# What Makes a Nanobody Suit LSm5?

The target is LSm5, a U6 snRNA-associated Sm-like protein.

Target sequence: MASTQSNPSTLLPLELVDKCIGSRIWVIMKSDKEIVGTLTGFDDYVNMVLEDVTEIEYTSEGKRVTKMQQILLNGNHITMLVPGGEGPDV

Starting nanobody: QVQLQESGGGLVQPGGSLRLSCAASGSLSDIPFPGWYRQPPGKQREWVATINLDGRARYADSVKGRFAISRDNAKNTVYLQMNDLKPEDTAVYYCNAPDFPSTSWGQGTQVTVSS

The two are predicted to dock like this:
Amino acid sequence: MASTQSNPSTLLPLELVDKCIGSRIWVIMKSDKEIVGTLTGFDDYVNMVLEDVTEIEYTSEGKRVTKMQQILLNGNHITMLVPGGEGPDV
Amino acid sequence: QVQLQESGGGLVQPGGSLRLSCAASGSLSDIPFPGWYRQPPGKQREWVATINLDGRARYADSVKGRFAISRDNAKNTVYLQMNDLKPEDTAVYYCNAPDFPSTSWGQGTQVTVSS
Repeated sequence: MASTQSNPSTLLPLELVDKCIGSRIWVIMKSDKEIVGTLTGFDDYVNMVLEDVTEIEYTSEGKRVTKMQQILLNGNHITMLVPGGEGPDV
Repeated sequence: QVQLQESGGGLVQPGGSLRLSCAASGSLSDIPFPGWYRQPPGKQREWVATINLDGRARYADSVKGRFAISRDNAKNTVYLQMNDLKPEDTAVYYCNAPDFPSTSWGQGTQVTVSS
């Protein structure tokens, strides 16, 4: 559901995500994973499809980096979104 | 595991129109972000358009206002209407259905825009 509000000090969460369409986004998961990719689609539950993806998993033995062409993320597993983010150091 | 087949490509002059179709072998009703991608000659695949389950469409800047994506879940088909075509739109166009456990891609349909 699209929502338009006249609160100049607050951006709606979906408006922020919408501004990232076609751009890089850094996604921090509830697990020990971070995802960086180009956002090409999302829905009202912040489920997302990303392209050209780098996945970073933090383990007790260090970080593991995996490259993927496309990923479908469940919004329930997301903690934070960083527009334009390049991730920690990848 | 959905199988996808694109159709509707061809040779067209600049300013022309084409409509691409992507027929799925199974239901698209649970596919959250079906989309169209293209691979221009000698370049990497690039995103063109995505449509979510509620019908909201998103477009790459290069095609906004000229292309329209739609879906017909009853026919298990996704469409891409391409208007005001330009030579830069020349590419193999792929239909895509991101899903669990794996993403489905079509075999591609060639679109050539040449004067």

Both the structures and the effects on binding described here are computed by a prediction model; none was measured in a laboratory. Residues are numbered sequentially along each chain.

## 1. Positions 56, 96 and 103

If we swap in R56→H, N96→Y and T103→D together, does the nanobody hold onto the target any differently? In the template, for now the starting design, R56 in CDR2 forms a salt bridge with the target's D44. N96 and T103, both in CDR3, each hydrogen-bond to the target's Q70.

Prediction: yes, it loses hold, by a wide margin, so the template stays. The model offers no dependable pose, and new contacts can't be read. Charge may be part of it: histidine is mostly neutral and should pair more weakly with D44.

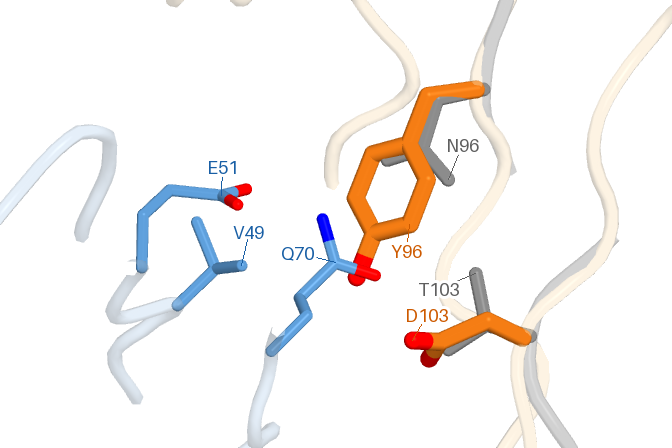
T103→D and N96→Y laid onto the template's pose, old side chains gray and new ones orange, with the target's V49, E51 and Q70 in blue. Dashes in these pictures mark polar contacts in a single prediction; the text goes by what most predictions agree on, which may be fewer bonds.

## 2. Positions 33, 50 and 99

Would F33→Q, T50→N and D99→M help or hurt the interaction with the target? F33 in CDR1 lies against a broad patch of the target: G41, F42, D43, N47, M48, V49 and L72. T50 in CDR2 touches T40 and hydrogen-bonds to its backbone, and D99 in CDR3 only grazes L72.

Prediction: hurt, and severely. The template is unchanged. Again no pose can be trusted. Glutamine is polar, probably a poor replacement for phenylalanine beside F42, V49 and L72, though the three substitutions can't be separated.

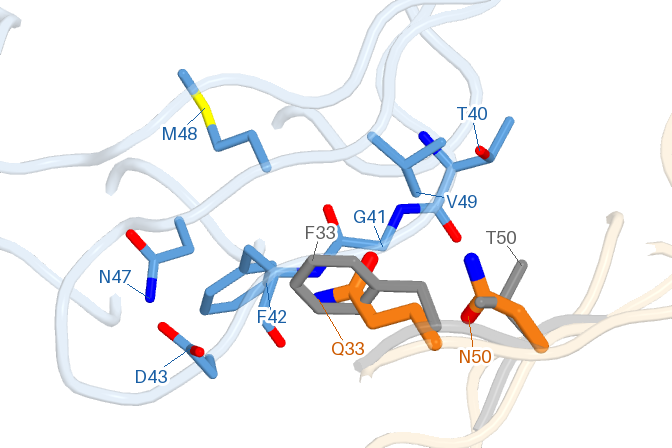
F33→Q and T50→N laid onto the template's pose, with the target's T40, G41, F42, D43, N47, M48 and V49.

## 3. Positions 33, 98 and 103

Is binding gained or reduced with F33→Y, P98→Q and T103→Y? F33 covers the same broad patch, P98 in CDR3 rests on the target's V49 and Q70, and T103 hydrogen-bonds to Q70.

Prediction: reduced, by a large amount, and the template stays. The modelled complex is too uncertain to show what the new side chains do. One plausible cost is the polar glutamine now facing V49.

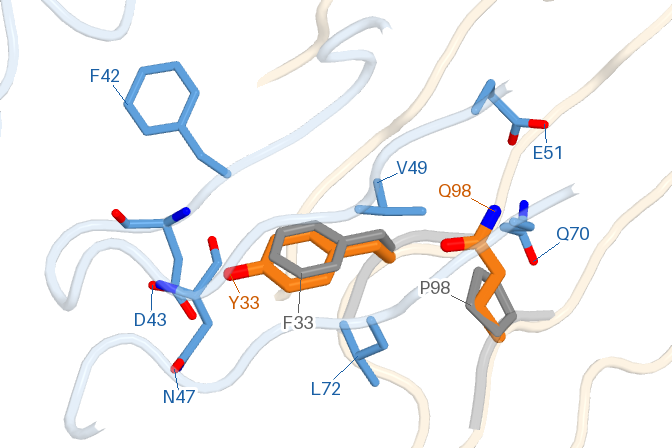
F33→Y and P98→Q laid onto the template's pose, with the target's F42, D43, N47, V49, E51, Q70 and L72.

## 4. Positions 54, 58 and 99

Does the nanobody hold on any differently with D54→Q, R58→N and D99→N? In CDR2, D54 sits near the target's D44, like charge facing like, while R58 forms a salt bridge with D18 and touches I21 and F42. D99 grazes L72.

Prediction: yes, it holds on better, and this variant becomes the template. Q54 makes light contact with D43 and D44, N58 keeps only I21, and N99 has no steady contact. R56 now also reaches F42, while T50 no longer rests against T40. Relief of the repulsion at D44 is a likely contributor, seemingly enough to offset the lost salt bridge.

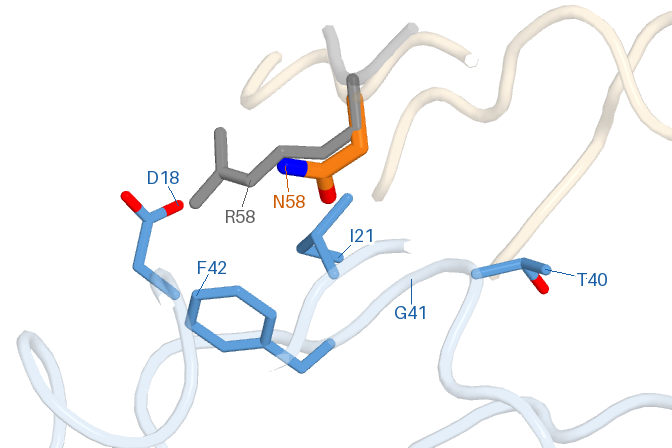
R58→N, with the target's D18, I21, T40, G41 and F42.

## 5. Positions 33, 52 and 96

Would F33→G, N52→Y and N96→S help or hurt? F33 still spans its patch from G41 to L72. N52 in CDR2 hydrogen-bonds to the backbone of the target's F42 and touches D43, and N96 hydrogen-bonds to Q70.

Prediction: hurt, by a large margin, so the template carries on. No reliable pose emerges. Glycine has no side chain to cover the apolar surface F33 occupied, which probably matters.

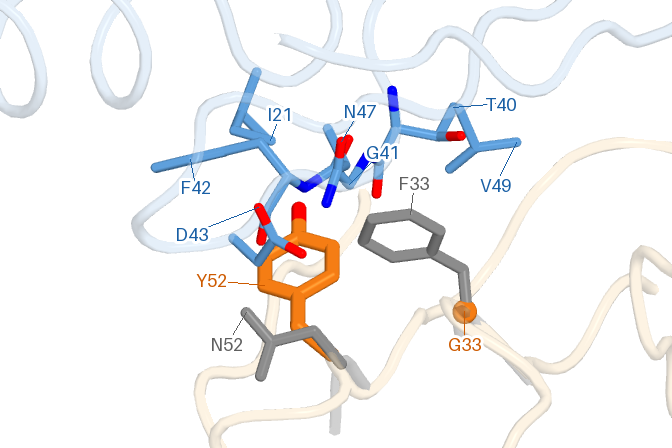
F33→G and N52→Y laid onto the template's pose, with the target's I21, T40, G41, F42, D43, N47 and V49.

## 6. Positions 52, 56 and 58

Is binding gained or reduced with N52→L, R56→N and N58→Y, all in CDR2? N52 hydrogen-bonds to F42's backbone and touches D43. R56 is now modelled in a salt bridge with the target's D18 while lying against F42, and N58 rests on I21.

Prediction: reduced, greatly, and the template is kept. The new contacts can't be read with any confidence. Leucine cannot make N52's side-chain hydrogen bond, and asparagine cannot replace arginine's charge; either loss could contribute.

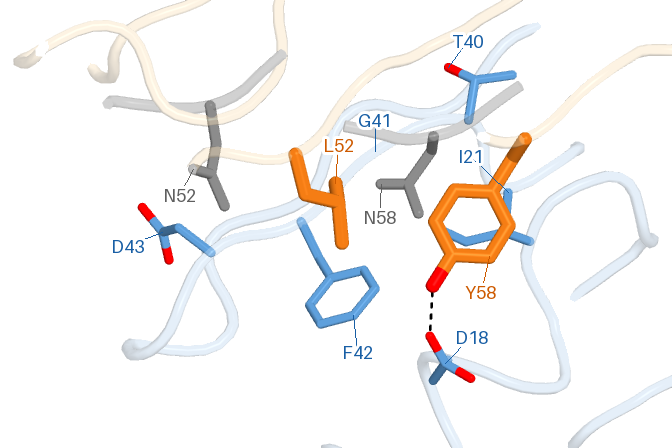
N58→Y and N52→L, with the target's D18, I21, T40, G41, F42 and D43.

## 7. Positions 52, 99, 101 and 103

If N52→T, N99→D, P101→D and T103→S go in together, does the hold change? N52 keeps its bond to F42's backbone and its contact with D43, and T103 its bond to Q70. N99 and P101 have no steady contact with the target.

Prediction: not really; it stays about the same, and the template is retained. T52 only brushes F42, D99 only brushes L72, and D101 still touches nothing steadily. S103 keeps the bond to Q70, as a small hydroxyl side chain plausibly can. F100 gains N74 while P32 lets go of L72.

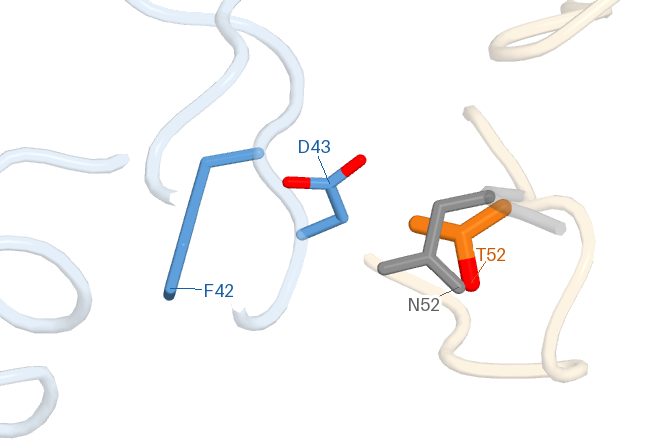
N52→T, with the target's F42 and D43.

## 8. Positions 33, 50 and 56

Would F33→M, T50→N and R56→H help or hurt? F33 covers its broad patch, T50 hydrogen-bonds to T40's backbone, and R56 pairs with D18 and touches F42.

Prediction: hurt, badly, leaving the template as it was. The pose is again unreliable. Methionine is apolar but not aromatic, so it may not replace what phenylalanine offers here, and the weakened charge at position 56 is a second suspect.

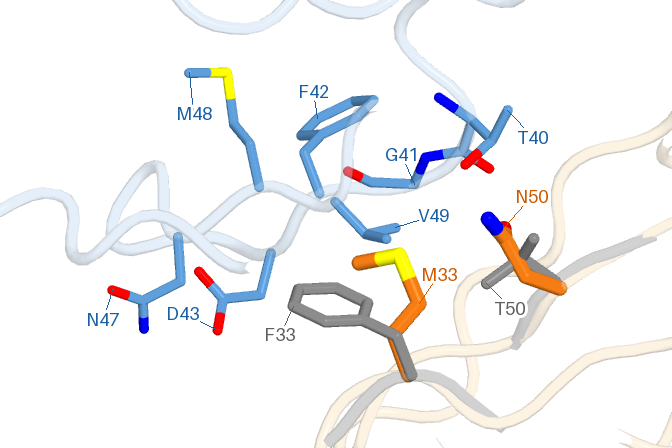
F33→M and T50→N laid onto the template's pose, with the target's T40, G41, F42, D43, N47, M48 and V49.

## 9. Positions 32, 101 and 103

Is binding gained or reduced with P32→N, P101→D and T103→N? P32 in CDR1 rests on the target's L72, P101 has no steady contact, and T103 hydrogen-bonds to Q70.

Prediction: gained, and this variant becomes the template. N32 lightly meets D43, N47 and L72, D101 remains without steady contact, and N103 preserves the bond to Q70. F100 gains N74, while P98 loses V49. A polar N32 may suit the polar D43 and N47, but the contacts don't settle which substitution matters.

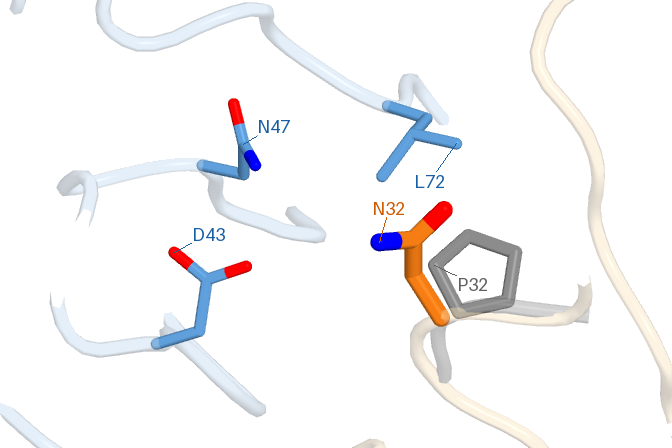
P32→N, with the target's D43, N47 and L72.

## 10. Positions 33, 54, 100 and 103

Does the hold change with F33→L, Q54→N, F100→Y and N103→S? F33 spans its patch, Q54 grazes D43 and D44, F100 in CDR3 rests on L72 and N74, and N103 hydrogen-bonds to Q70.

Prediction: yes, it loses hold, heavily, so the template stands. L33 keeps only G41, F42 and V49, and S103 merely grazes Q70. New hydrogen bonds from N54 to D44 and from N32 to D43 don't rescue it, nor does Y100, which still reaches L72 and N74. The smaller, non-aromatic leucine probably covers too little.

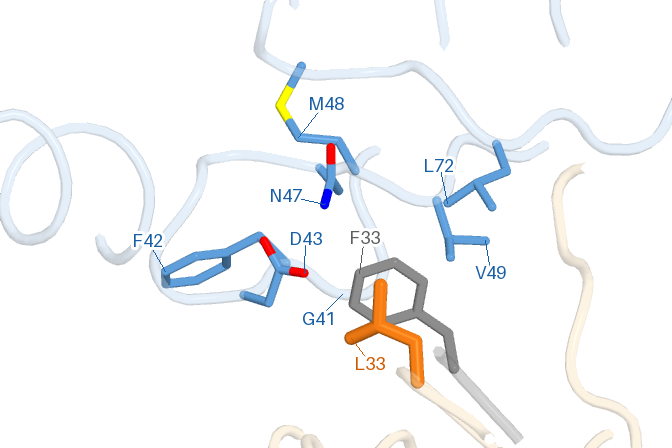
F33→L, with the target's G41, F42, D43, N47, M48, V49 and L72.

## 11. Positions 29, 34, 52 and 98

Would S29→A, P34→L, N52→S and P98→L help or hurt? S29 and P34, both in CDR1, have no steady contact with the target. N52 hydrogen-bonds to F42's backbone, and P98 touches Q70.

Prediction: help, and this variant becomes the template. L98 reaches V49, Q70 and L72, and S52 swaps its bond at F42 for contact with D43. A29 and L34 still touch nothing steadily. T50 gains G41, F100 gains N47, and F33 loses M48. Apolar leucine beside V49 and L72 is a sensible partial explanation, not an isolated one.

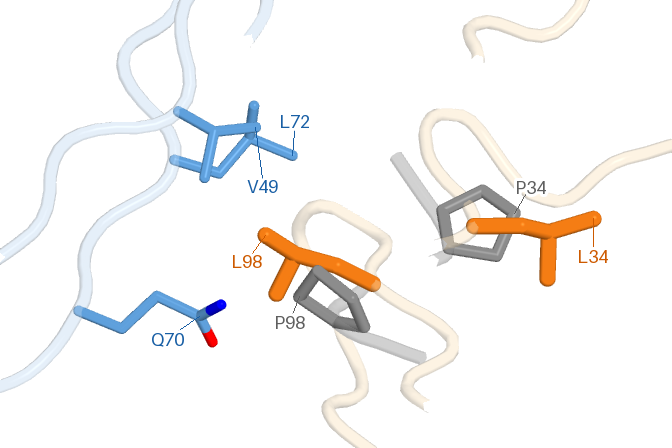
P98→L and P34→L, with the target's V49, Q70 and L72.

## 12. Positions 32, 33, 58 and 59

Is binding gained or reduced with N32→G, F33→Y, N58→L and Y59→W? N32 rests on L72, F33 on G41, F42, D43, N47, V49 and L72, and N58 on I21, which Y59, also in CDR2, only grazes.

Prediction: reduced, by a wide margin, with no change of template. Yet Y33 gains hydrogen bonds to D43 and to N47's backbone, and L58 adds G41 and F42. G32 loses its contact, W59 still only grazes I21, and S52 leaves D43. The contacts alone don't explain so large a drop; tyrosine's polar hydroxyl in mostly apolar surroundings may carry a cost.

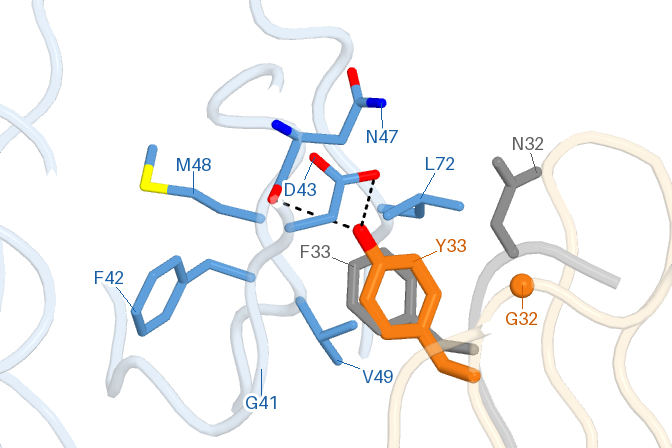
F33→Y and N32→G, with the target's G41, F42, D43, N47, M48, V49 and L72.

## 13. Positions 33, 56, 58 and 98

Does the nanobody hold on differently with F33→L, R56→K, N58→K and L98→P? F33 covers its patch, R56 touches F42 and now pairs with D44, N58 rests on I21, and L98 meets V49, Q70 and L72.

Prediction: yes, it loses hold, by a large amount, and the template remains. No pose is dependable enough to read. Two substitutions shrink apolar side chains, F33→L and L98→P, so lost apolar contact is a fair guess.

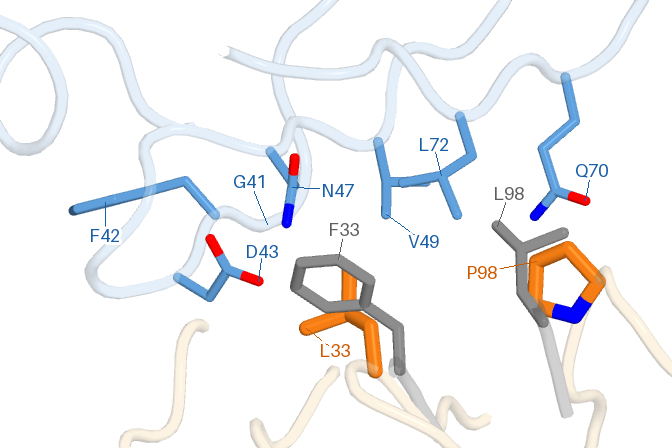
F33→L and L98→P laid onto the template's pose, with the target's G41, F42, D43, N47, V49, Q70 and L72.

## 14. Positions 58, 96 and 103

Would N58→R, N96→D and N103→D help or hurt? N58 rests on I21, and N96 and N103 each hydrogen-bond to Q70.

Prediction: hurt, plainly though not drastically, so the template holds. R58 does form a salt bridge with D18 and touches I21 and F42. D96 keeps its bond to Q70, but D103 only grazes it. Two added negative charges in the region of the target's E51 may outweigh the new salt bridge.

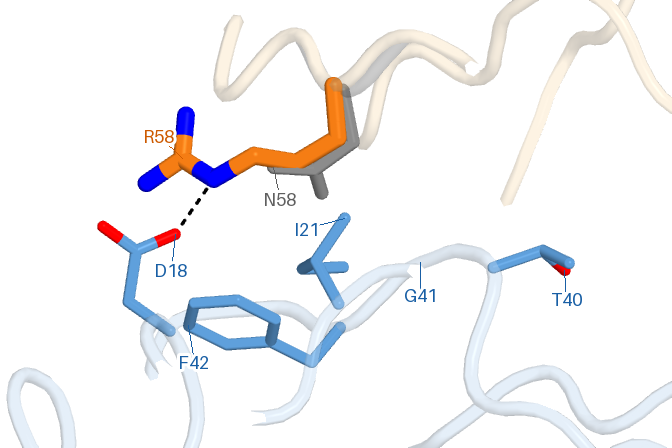
N58→R, with the target's D18, I21, T40, G41 and F42.

## 15. Positions 33, 56 and 100

Is binding gained or reduced with F33→Y, R56→K and F100→Y? F33 spans its patch, R56 touches F42 and pairs with D44, and F100 rests on N47, L72 and N74.

Prediction: reduced, strongly, and the template is unchanged. Y33 hydrogen-bonds to the backbones of D43 and N47, but K56 keeps only F42, Y100 drops N47, and S52 leaves D43. The lost salt bridge at D44 is one plausible cost; the added hydroxyls are another.

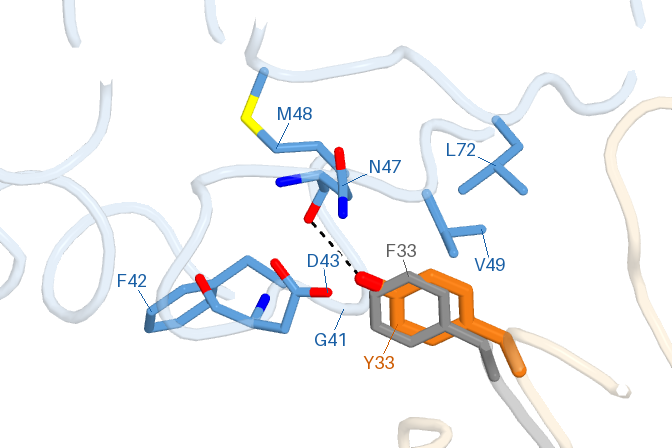
F33→Y, with the target's G41, F42, D43, N47, M48, V49 and L72.

## 16. Positions 59, 96, 98 and 100

Does the hold change with Y59→F, N96→I, L98→I and F100→T? Y59 grazes I21, N96 hydrogen-bonds to Q70, L98 meets V49, Q70 and L72, and F100 meets N47, L72 and N74.

Prediction: yes, it loses hold, by a wide margin, and the template stays. F59 still grazes I21, I96 merely grazes Q70, I98 loses L72, and T100 keeps only L72. Y37 also stops resting on E51. N58 gains G41 and a bond to F42's backbone, without rescuing the design. Isoleucine cannot supply N96's side-chain hydrogen bond, and threonine is much smaller than phenylalanine.

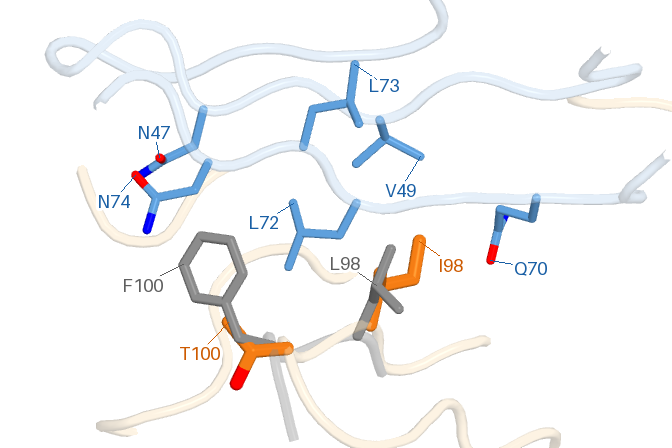
L98→I and F100→T, with the target's N47, V49, Q70, L72, L73 and N74.

## 17. Positions 52, 59, 100 and 103

Would S52→E, Y59→F, F100→R and N103→Y help or hurt? S52 touches D43, Y59 grazes I21, F100 rests on N47, L72 and N74, and N103 hydrogen-bonds to Q70.

Prediction: hurt, severely; the template is kept. E52 still touches D43, now with like charges together. F59 is no different at I21, R100 only grazes L72 and N74, and Y103 only grazes Q70. Charge repulsion at D43 and the loss of an apolar aromatic at position 100 are both likely factors.

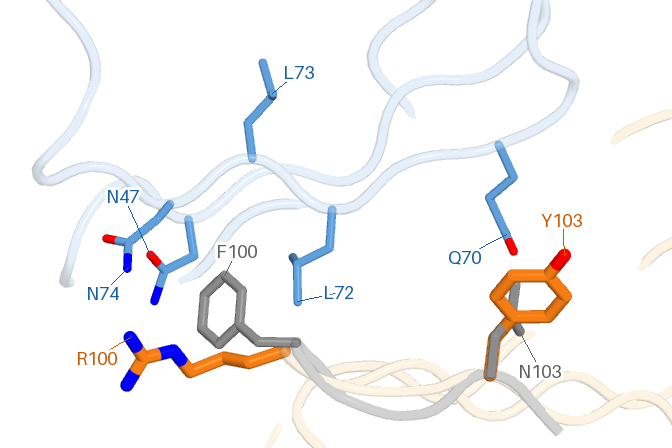
F100→R and N103→Y, with the target's N47, Q70, L72, L73 and N74.

## 18. Positions 33, 58, 99 and 100

Is binding gained or reduced with F33→L, N58→V, N99→D and F100→L? F33 spans its patch, N58 rests on I21, N99 grazes L72, and F100 meets N47, L72 and N74.

Prediction: reduced, by a large margin. L33 keeps only G41, F42 and V49, L100 loses N47, and N32 leaves L72. V58 and D99 contact what their predecessors did, and Q54 gains a bond to D44's backbone. Replacing two aromatics with smaller leucines probably costs apolar contact.

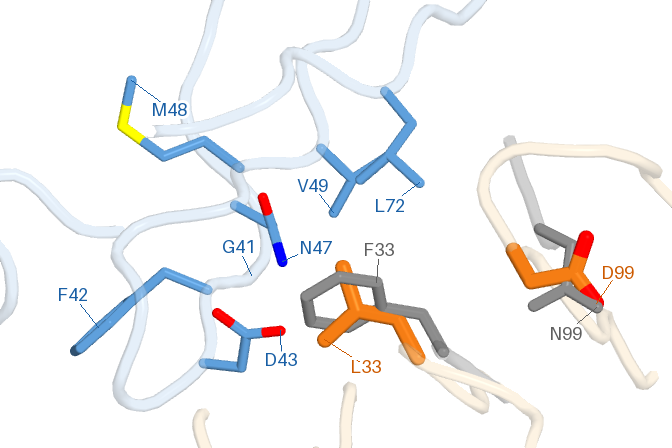
F33→L and N99→D, with the target's G41, F42, D43, N47, M48, V49 and L72.

## The best design

The template set in step 11 is never overtaken, and it is predicted to be far better than the starting design.

Final nanobody: QVQLQESGGGLVQPGGSLRLSCAASGSLADINFLGWYRQPPGKQREWVATISLQGRANYADSVKGRFAISRDNAKNTVYLQMNDLKPEDTAVYYCNALNFDSNSWGQGTQVTVSS

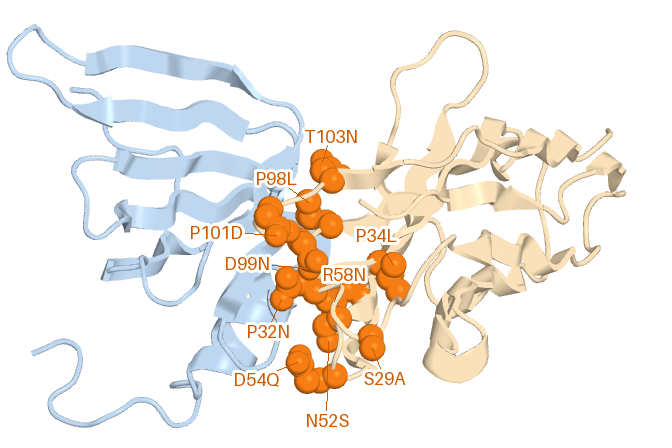
The whole final complex, target pale blue and nanobody pale orange, with the side chains that differ from the start as orange spheres.

## What this target wants from a binder

The predictions favor phenylalanine at position 33, set against the target's F42, V49 and L72. Glutamine, glycine, methionine, leucine and tyrosine all accompany large losses there, though never as lone substitutions. Tyrosine is the instructive case: extra hydrogen bonds don't guarantee a better design.

In CDR3, they favor an apolar side chain at 98, where leucine arrives with a gain, and phenylalanine at 100, near L72 and N74. Facing Q70, asparagine at 96 and a small polar residue at 103 look suitable. Aspartate or tyrosine at 103 comes only with losses, while serine gives mixed results in different company.

In CDR2, arginine at 56 suits the acidic D44 and D18; every replacement tried coincides with a large loss. Position 54 seems better without a negative charge, and 52 seems to prefer something small and polar. At 58, asparagine is enough: restoring arginine recovers a salt bridge but not a better prediction.

The main things to avoid are added negative charge near D43, D44 or E51, and polar or undersized replacements for the two phenylalanines. Because substitutions always came in groups, these are well-supported suspicions, not isolated effects.